The target was the Pseudomonas HTH-type transcriptional activator RhaR.

Target sequence: MAQLHLTVALAPASEPRKSGIGGLSPQRERRVKQLILERLGESLEVTELAQACSLSRSHFSRAFKCSTGLSPQDWIRTQRIARAKLLIQHTGLSLTQISLECGFCDQAHFCHMFTRSEGINPFAWRCQAMRELKNQRPQPTTF

Starting minibinder: SEEEEARALFEKIAKAAEKVEKAYEKGGSTESGKEEFEEGLKKFSAFFRRHGGTDPKDYRRFIRAILRVFAIFMLNQ

Predicted structure:
């Protein structure tokens, strides 16, 4: 197991280490994140993401968390909320339309998840964001 | 006219999005394109509030541009 092959395999700087289960390769990480972001407004199953990486669900979830610091479900949720904040700040879409664009099953679910994340409901958050734009105060972009 | 202003704003946003995409593909800084995109978003949001909306087709293109650049920024994090 601790063979000299490890040291020879390290000649290329880009090759992964053979010290155990690590994260996703940089290429695989980019592709799965891209897949998630492309389908963020749709139903996403972790099993489908794992299959896209040719990994079991449990292996994929561990590798994804190693690479990103979050479980696949938590990462997806974080991206959906970030997208919602962007749409609230810059569009006139209703909260119902925003919830659907962000992949929530309905507005009630969206409001619950948004409130858990941001501390206030998305309607109040929008009103606060609109006041800050009118007063020309700096407001961080959700990017 | 309102239509001309909306079209100019969409073109500015689309150009900034392209700048971000090209910089990302080259592995370069996306900050200049990001700043231009954010400025375009602020101007369009102000336009939308003044005029109560725009042609649904142009509005859908605007939403798609926002979502495209969002994805690039999240991949670049």
């Amino acid at each position: 197991m601790a063979q000299l092959h490890l040291t020879v395999a390290l000649a290329p700087a880009s090759e992964p280490r053979k010290s155990g289960i690590g994260g996703l390769s940089p290429q695989r990480e980019r592709r799965v994140k891209q897949l998630i972001l492309e389908r963020l407004g749709e139903s996403l199953e972790v099993t489908e993401l794992a299959q896209a990486c040719s990994l079991s669900r449990s292996h994929f979830s561990r590798a994804f968390k190693c690479s990103t610091g979050l479980s696949p479900q938590d990462w997806i949720r974080t991206q959906r909320i970030a997208r919602a904040k962007l749409l609230i700040q810059h569009t006139g879409l209703s909260l119902t339309q925003i919830s659907l664009e962000c992949g929530f099953c309905d507005q009630a679910h969206f409001c619950h998840m948004f409130t858990r994340s941001e501390g206030i409901n998305p309607f109040a958050w929008r009103c606060q964001a609109m006041r800050e734009l009118k007063n020309q105060r700096p407001q961080p972009t959700t990017f | 006219s309102e239509e001309e202003e909306a079209r100019a704003l969409f073109e500015k946003i689309a150009k900034a999005a392209e700048k971000v995409e090209k910089a990302y593909e080259k592995g370069g800084s996306t900050e200049s394109g990001k700043e231009e995109f954010e400025e375009g978003l602020k101007k369009f949001s102000a336009f939308f509030r003044r005029h109560g909306g725009t042609d649904p087709k142009d509005y859908r293109r605007f939403i798609r541009a926002i979502l495209r650049v969002f994805a690039i920024f999240m991949l670049n994090q």

All structures and effects on binding were computed, and none has been tested experimentally.

The first design put leucine in place of binder Ser45, which lay against target His90 and hydrogen-bonded to its backbone. Predicted affinity fell far below that of the starting template. No reliable binding arrangement emerged, suggesting that this site favored a small hydrogen-bonding side chain.

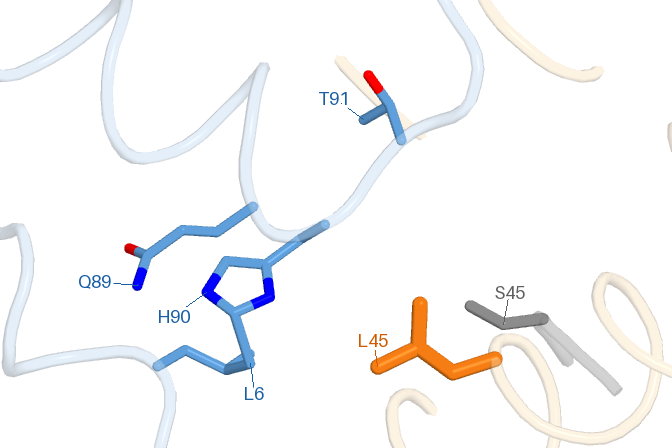
Leucine (orange) in place of Ser45 (gray), with target Gln89, His90 and Thr91 (blue). In every panel, a dashed line is a polar contact in that particular model; some don't hold up in repeat predictions, and the text doesn't count them.

Four mutations came together: threonine in place of Ser45, leucine of Tyr59, histidine of Phe70 and valine of Met74. On the target, Ser45 had engaged His90, Tyr59 the backbone of Gly92 and Leu93, Phe70 Ala82, Arg83 and Leu86, and Met74 Leu37. Predicted binding improved, and this design became the template. The binder shifted, with Thr45 hydrogen-bonding to target His90, Leu59 meeting Thr91, His70 meeting Leu86 and Phe143, and Val74 fitting against Leu37, Trp75 and Gln79. The new fit may have helped, but no single mutation could be credited.

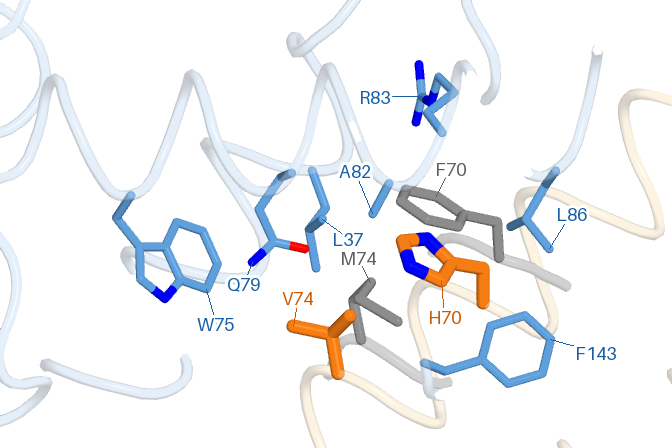
Histidine in place of Phe70 and valine in place of Met74, with target Leu37, Trp75, Gln79, Leu86 and Phe143.

Asparagine went in place of Lys42, a second-helix residue without a lasting target contact. The binder was predicted to bind no differently, and the template stayed. Asn42 only grazed target His90, and the accompanying shift traded contacts elsewhere without evident benefit.

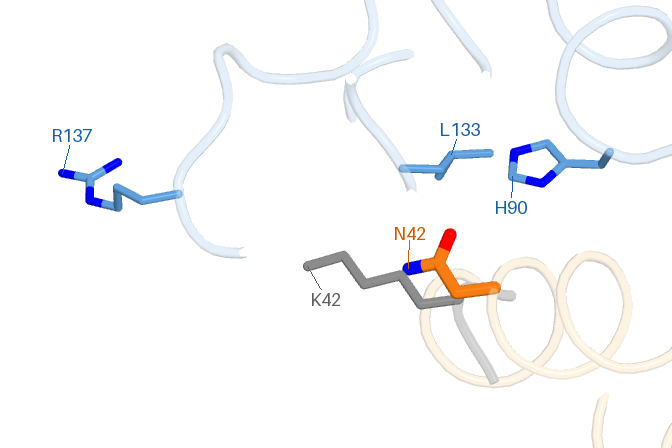
Asparagine in place of Lys42, with target His90, Leu133 and Arg137.

Leucine was tried in place of Arg68, on the third helix and also without a regular target partner. The modeled interaction was essentially unaffected, and the mutation was dropped. Leucine found no partner either, probably explaining why losing the charge mattered little.

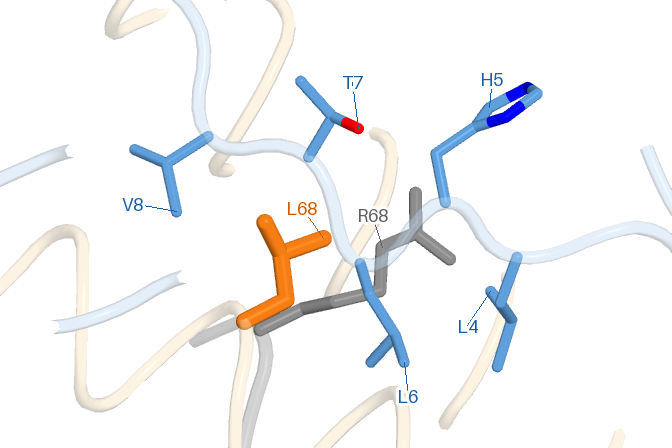
Leucine in place of Arg68, with target Leu4 through Val8.

The next design had tyrosine in place of Thr45, the hydrogen-bond partner of target His90. Predicted affinity declined from the template, which was retained. The binder moved, and Tyr45 merely brushed target His90 and Thr91. Its long aromatic side chain presumably could not put a hydroxyl where serine or threonine had.

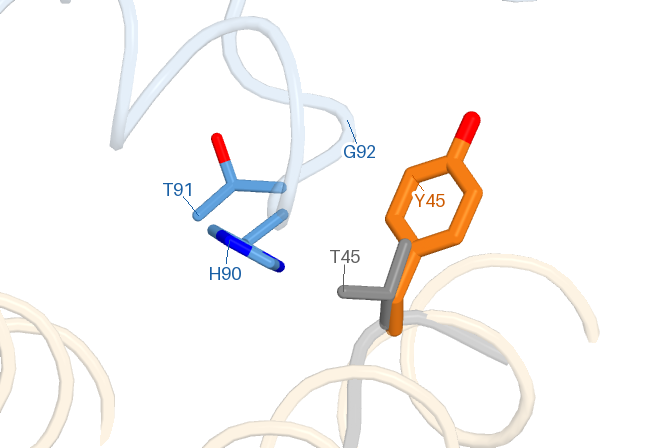
Tyrosine in place of Thr45, with target His90, Thr91 and Gly92 and the old binder overlaid on the new pose.

Leucine went in place of Phe62, whose ring on the third helix rested on target His90 and Thr91. Binding improved in the prediction, and Leu62 entered the template. It touched both residues only lightly, while binder Ile66 gained target Leu87. A smaller side chain may have let the neighboring helical turn settle better.

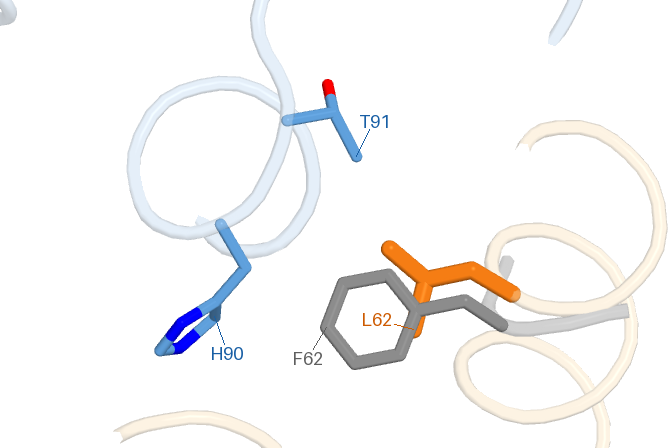
Leucine in place of Phe62, with target His90 and Thr91.

One design combined alanine in place of Leu67, leucine of Ala71, glutamine of Phe73 and methionine of Val74. On the target, Leu67 had touched Arg83, Ala71 Leu37, Phe73 Phe143, and Val74 the patch of Leu37, Trp75 and Gln79. The binder was expected to bind far worse, and the set was discarded. Ala67 scarcely reached Arg83, Gln73 lost Phe143 and Met74 lost Trp75. Leu71 added target Gln34, but binder Leu75 lost Leu37. Poorer nonpolar packing along the third helix seemed likely, though no mutation was isolated.

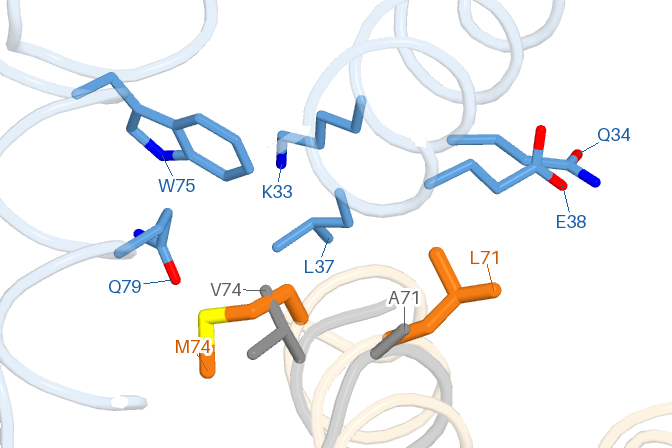
Methionine in place of Val74 and leucine in place of Ala71, with target Gln34, Leu37, Trp75 and Gln79.

Arginine went in place of Ala46, which made no consistent target contact from the second helix. The computed interaction was about the same, so the template stood. Arg46 reached target Leu133 and binder Arg49 reached Met130, but these contacts apparently added little.

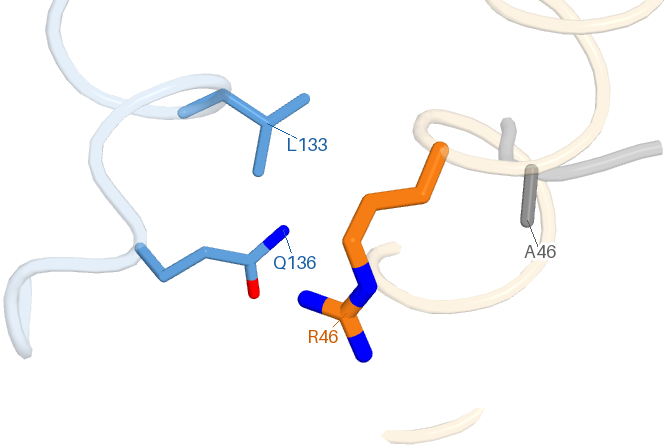
Arginine in place of Ala46, with target Leu133 and Gln136.

Histidine was tried in place of Leu41, which leaned on target His90. Predicted affinity dropped steeply, and leucine stayed. The binder could not be placed with confidence, perhaps because a polar ring suited this packing site poorly.

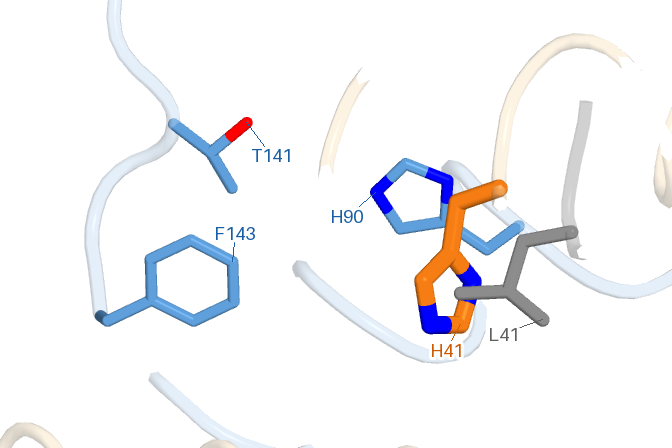
Histidine in place of Leu41, with target His90, Thr141 and Phe143.

Another design carried phenylalanine in place of Leu41, valine of Leu62, isoleucine of Val69 and glutamate of Gln77. Leu41 had contacted target His90, Leu62 had skimmed His90 and Thr91, and the others had no stable partner. Predicted binding was greatly reduced, and none was kept. The mutated positions had much the same contacts, but the binder shifted, separating its Phe48 from target Gly92 and its His70 from Leu86. The bulkier ring at 41 might have caused this, but its effect could not be separated from the rest.

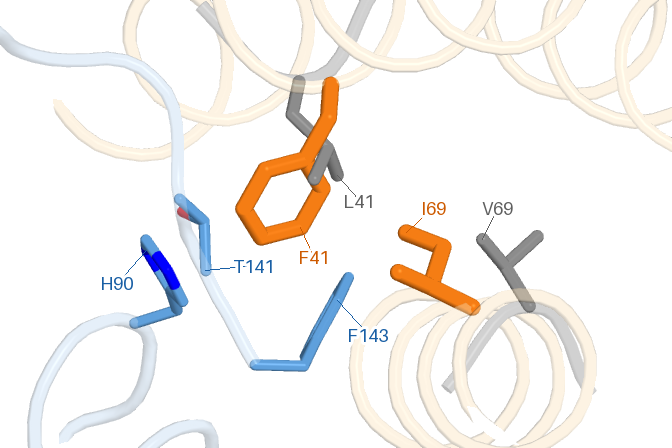
Phenylalanine in place of Leu41 and isoleucine in place of Val69, with target His90, Thr141 and Phe143 and the old binder overlaid on the new pose.

Alanine went in place of Leu59, which by then touched target Thr91 and Leu93. The binder was predicted to bind worse, so leucine remained. The methyl group seemed too short to reach either residue, and a new hydrogen bond from binder Tyr24 to target Arg30 did not compensate.

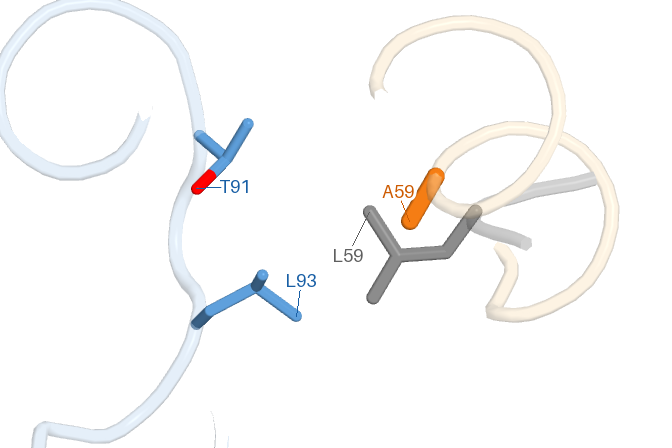
Alanine in place of Leu59, with target Thr91 and Leu93.

Near the binder's C-terminus, tyrosine went in place of Leu75 and leucine in place of Gln77. Leu75 had nestled against target Lys33, Gln34 and Leu37, while Gln77 had no persistent contact. The modeled interaction suffered badly, and both were rejected. No dependable complex was found. Tyrosine may have been too bulky for the site, although Leu77 could have contributed.

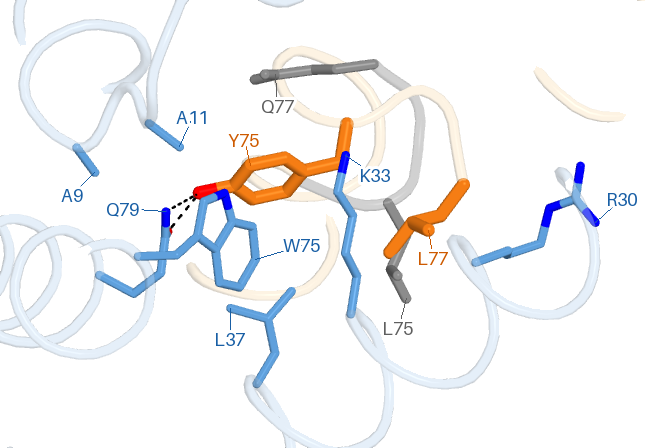
Tyrosine in place of Leu75 and leucine in place of Gln77, with target Arg30, Lys33 and Leu37.

Histidine went in place of Ile66, which sat against target Leu86 and Leu87. Computed affinity declined sharply, leaving the template unchanged. The binder's position became uncertain, plausibly because a polar ring was a poor match for two leucines.

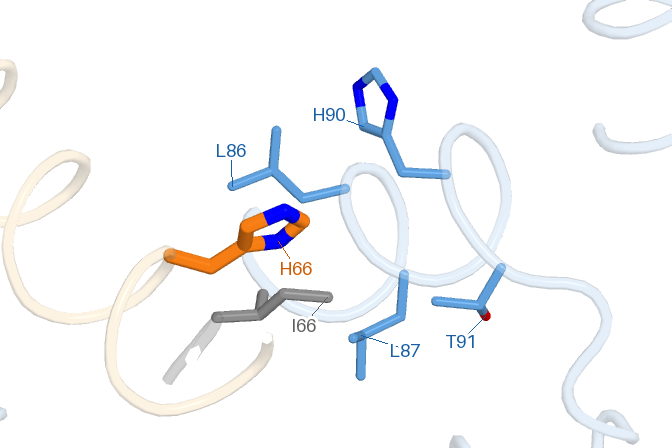
Histidine in place of Ile66, with target Leu86, Leu87, His90 and Thr91.

Isoleucine was tried in place of Ala14, on the first helix and away from the target. Predicted binding improved, and Ile14 joined the template. It made no target contact itself, although binder Thr45 gained packing against target His90. The larger side chain may have acted indirectly, through packing within the binder.

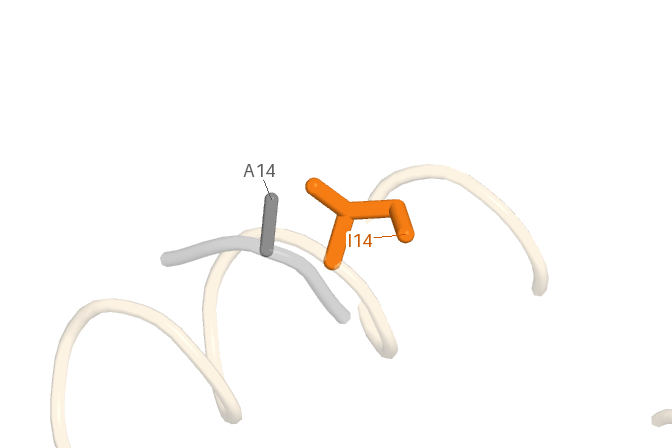
Isoleucine in place of Ala14, with no target residue near enough to show.

Methionines went in place of Ile66, which touched target Leu86 and Leu87, and Ile72, which touched target Leu6. The binder was expected to bind worse, and both isoleucines stayed. In the shifted complex, Met66 exchanged Leu87 for target His90, and Met72 lost its contact. Flexible chains may have packed less firmly than branched ones at either or both sites.

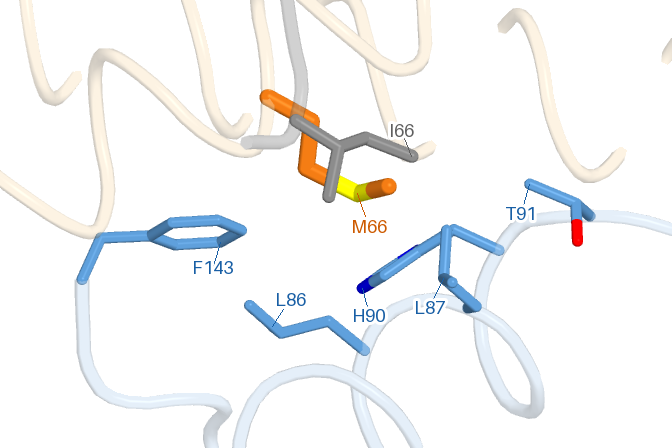
Methionine in place of Ile66, with target Leu86, Leu87 and His90.

Arginine in place of Ala46, still without a target partner, was tried again on the template containing Ile14. The predicted interaction benefited, and Arg46 was adopted. It held no steady contact, but the binder shifted: its Arg49 met target Leu133, its Arg60 formed a salt bridge with Glu101, and its Leu67 backbone hydrogen-bonded to Arg83. The benefit appeared indirect and dependent on the surrounding sequence.

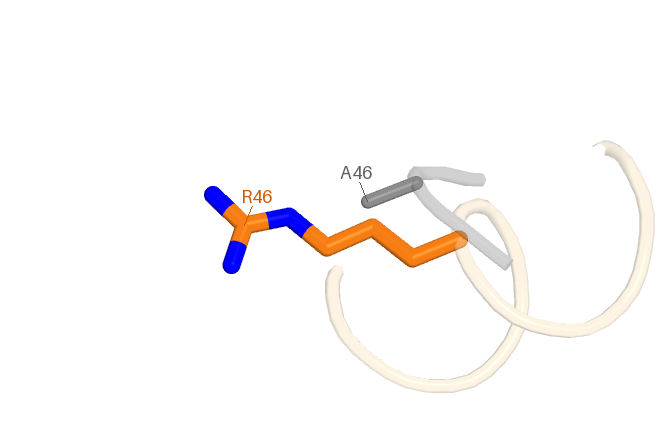
Arginine in place of Ala46, with no target residue near enough to show.

Alanines went in place of Glu38, which had no lasting contact, and Phe48, which lay on target Thr91 and Gly92. Predicted affinity improved, making this design the template. Ala38 grazed target Phe143, Ala48 made no regular contact, and binder Leu67 and His70 each lost an interaction with target Arg83. These contacts did not explain the gain, and neither mutation was tested alone.

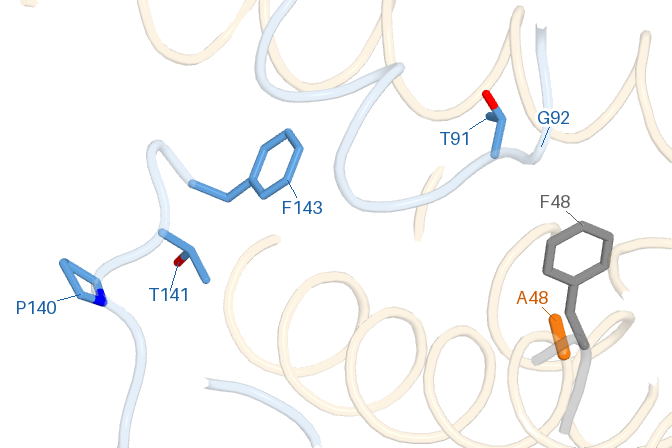
Alanine in place of Phe48, with target Thr91, Gly92 and Phe143.

That design was the best overall, with predicted binding far better than at the start: SEEEEARALFEKIIKAAEKVEKAYEKGGSTESGKEEFAEGLKKFTRFARRHGGTDPKDLRRLIRAILRVHAIFVLNQ

It carried Ile14, Ala38, Thr45, Arg46, Ala48, Leu59, Leu62, His70 and Val74, and its interface was modeled with confidence.

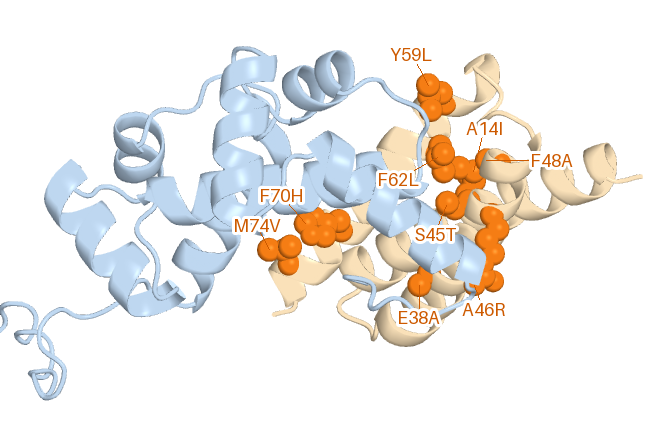
The final complex, with the target pale blue, the binder pale orange and the mutated side chains as orange spheres.

The predictions favored a largely nonpolar third helix on the binder. Leu59 met target Thr91, Ile63 and Ile66 covered target Leu86, Leu87 and Leu93, and Leu67 met target Arg83. Binder Ala71, Val74 and Leu75 gathered around target Leu37. On the second helix, target His90 was best served by leucine at 41 and a small hydroxyl side chain at 45, while binder Phe37 and Phe73 supplied aromatic partners for target Phe143. Binder Tyr24 and Arg49 added hydrogen bonds to target Arg30 and the Gln89 backbone, though neither was varied. Single mutations supported leucine over phenylalanine at 62, isoleucine at 14 and, once that was present, arginine at 46.

The predictions disfavored histidine at binder positions 41 and 66, leucine or tyrosine at 45, and alanine at 59. Combined mutations also argued, less directly, against aromatic rings at 41 and 75, methionines at 66 and 72, and removing the large nonpolar side chains at 67 and 73.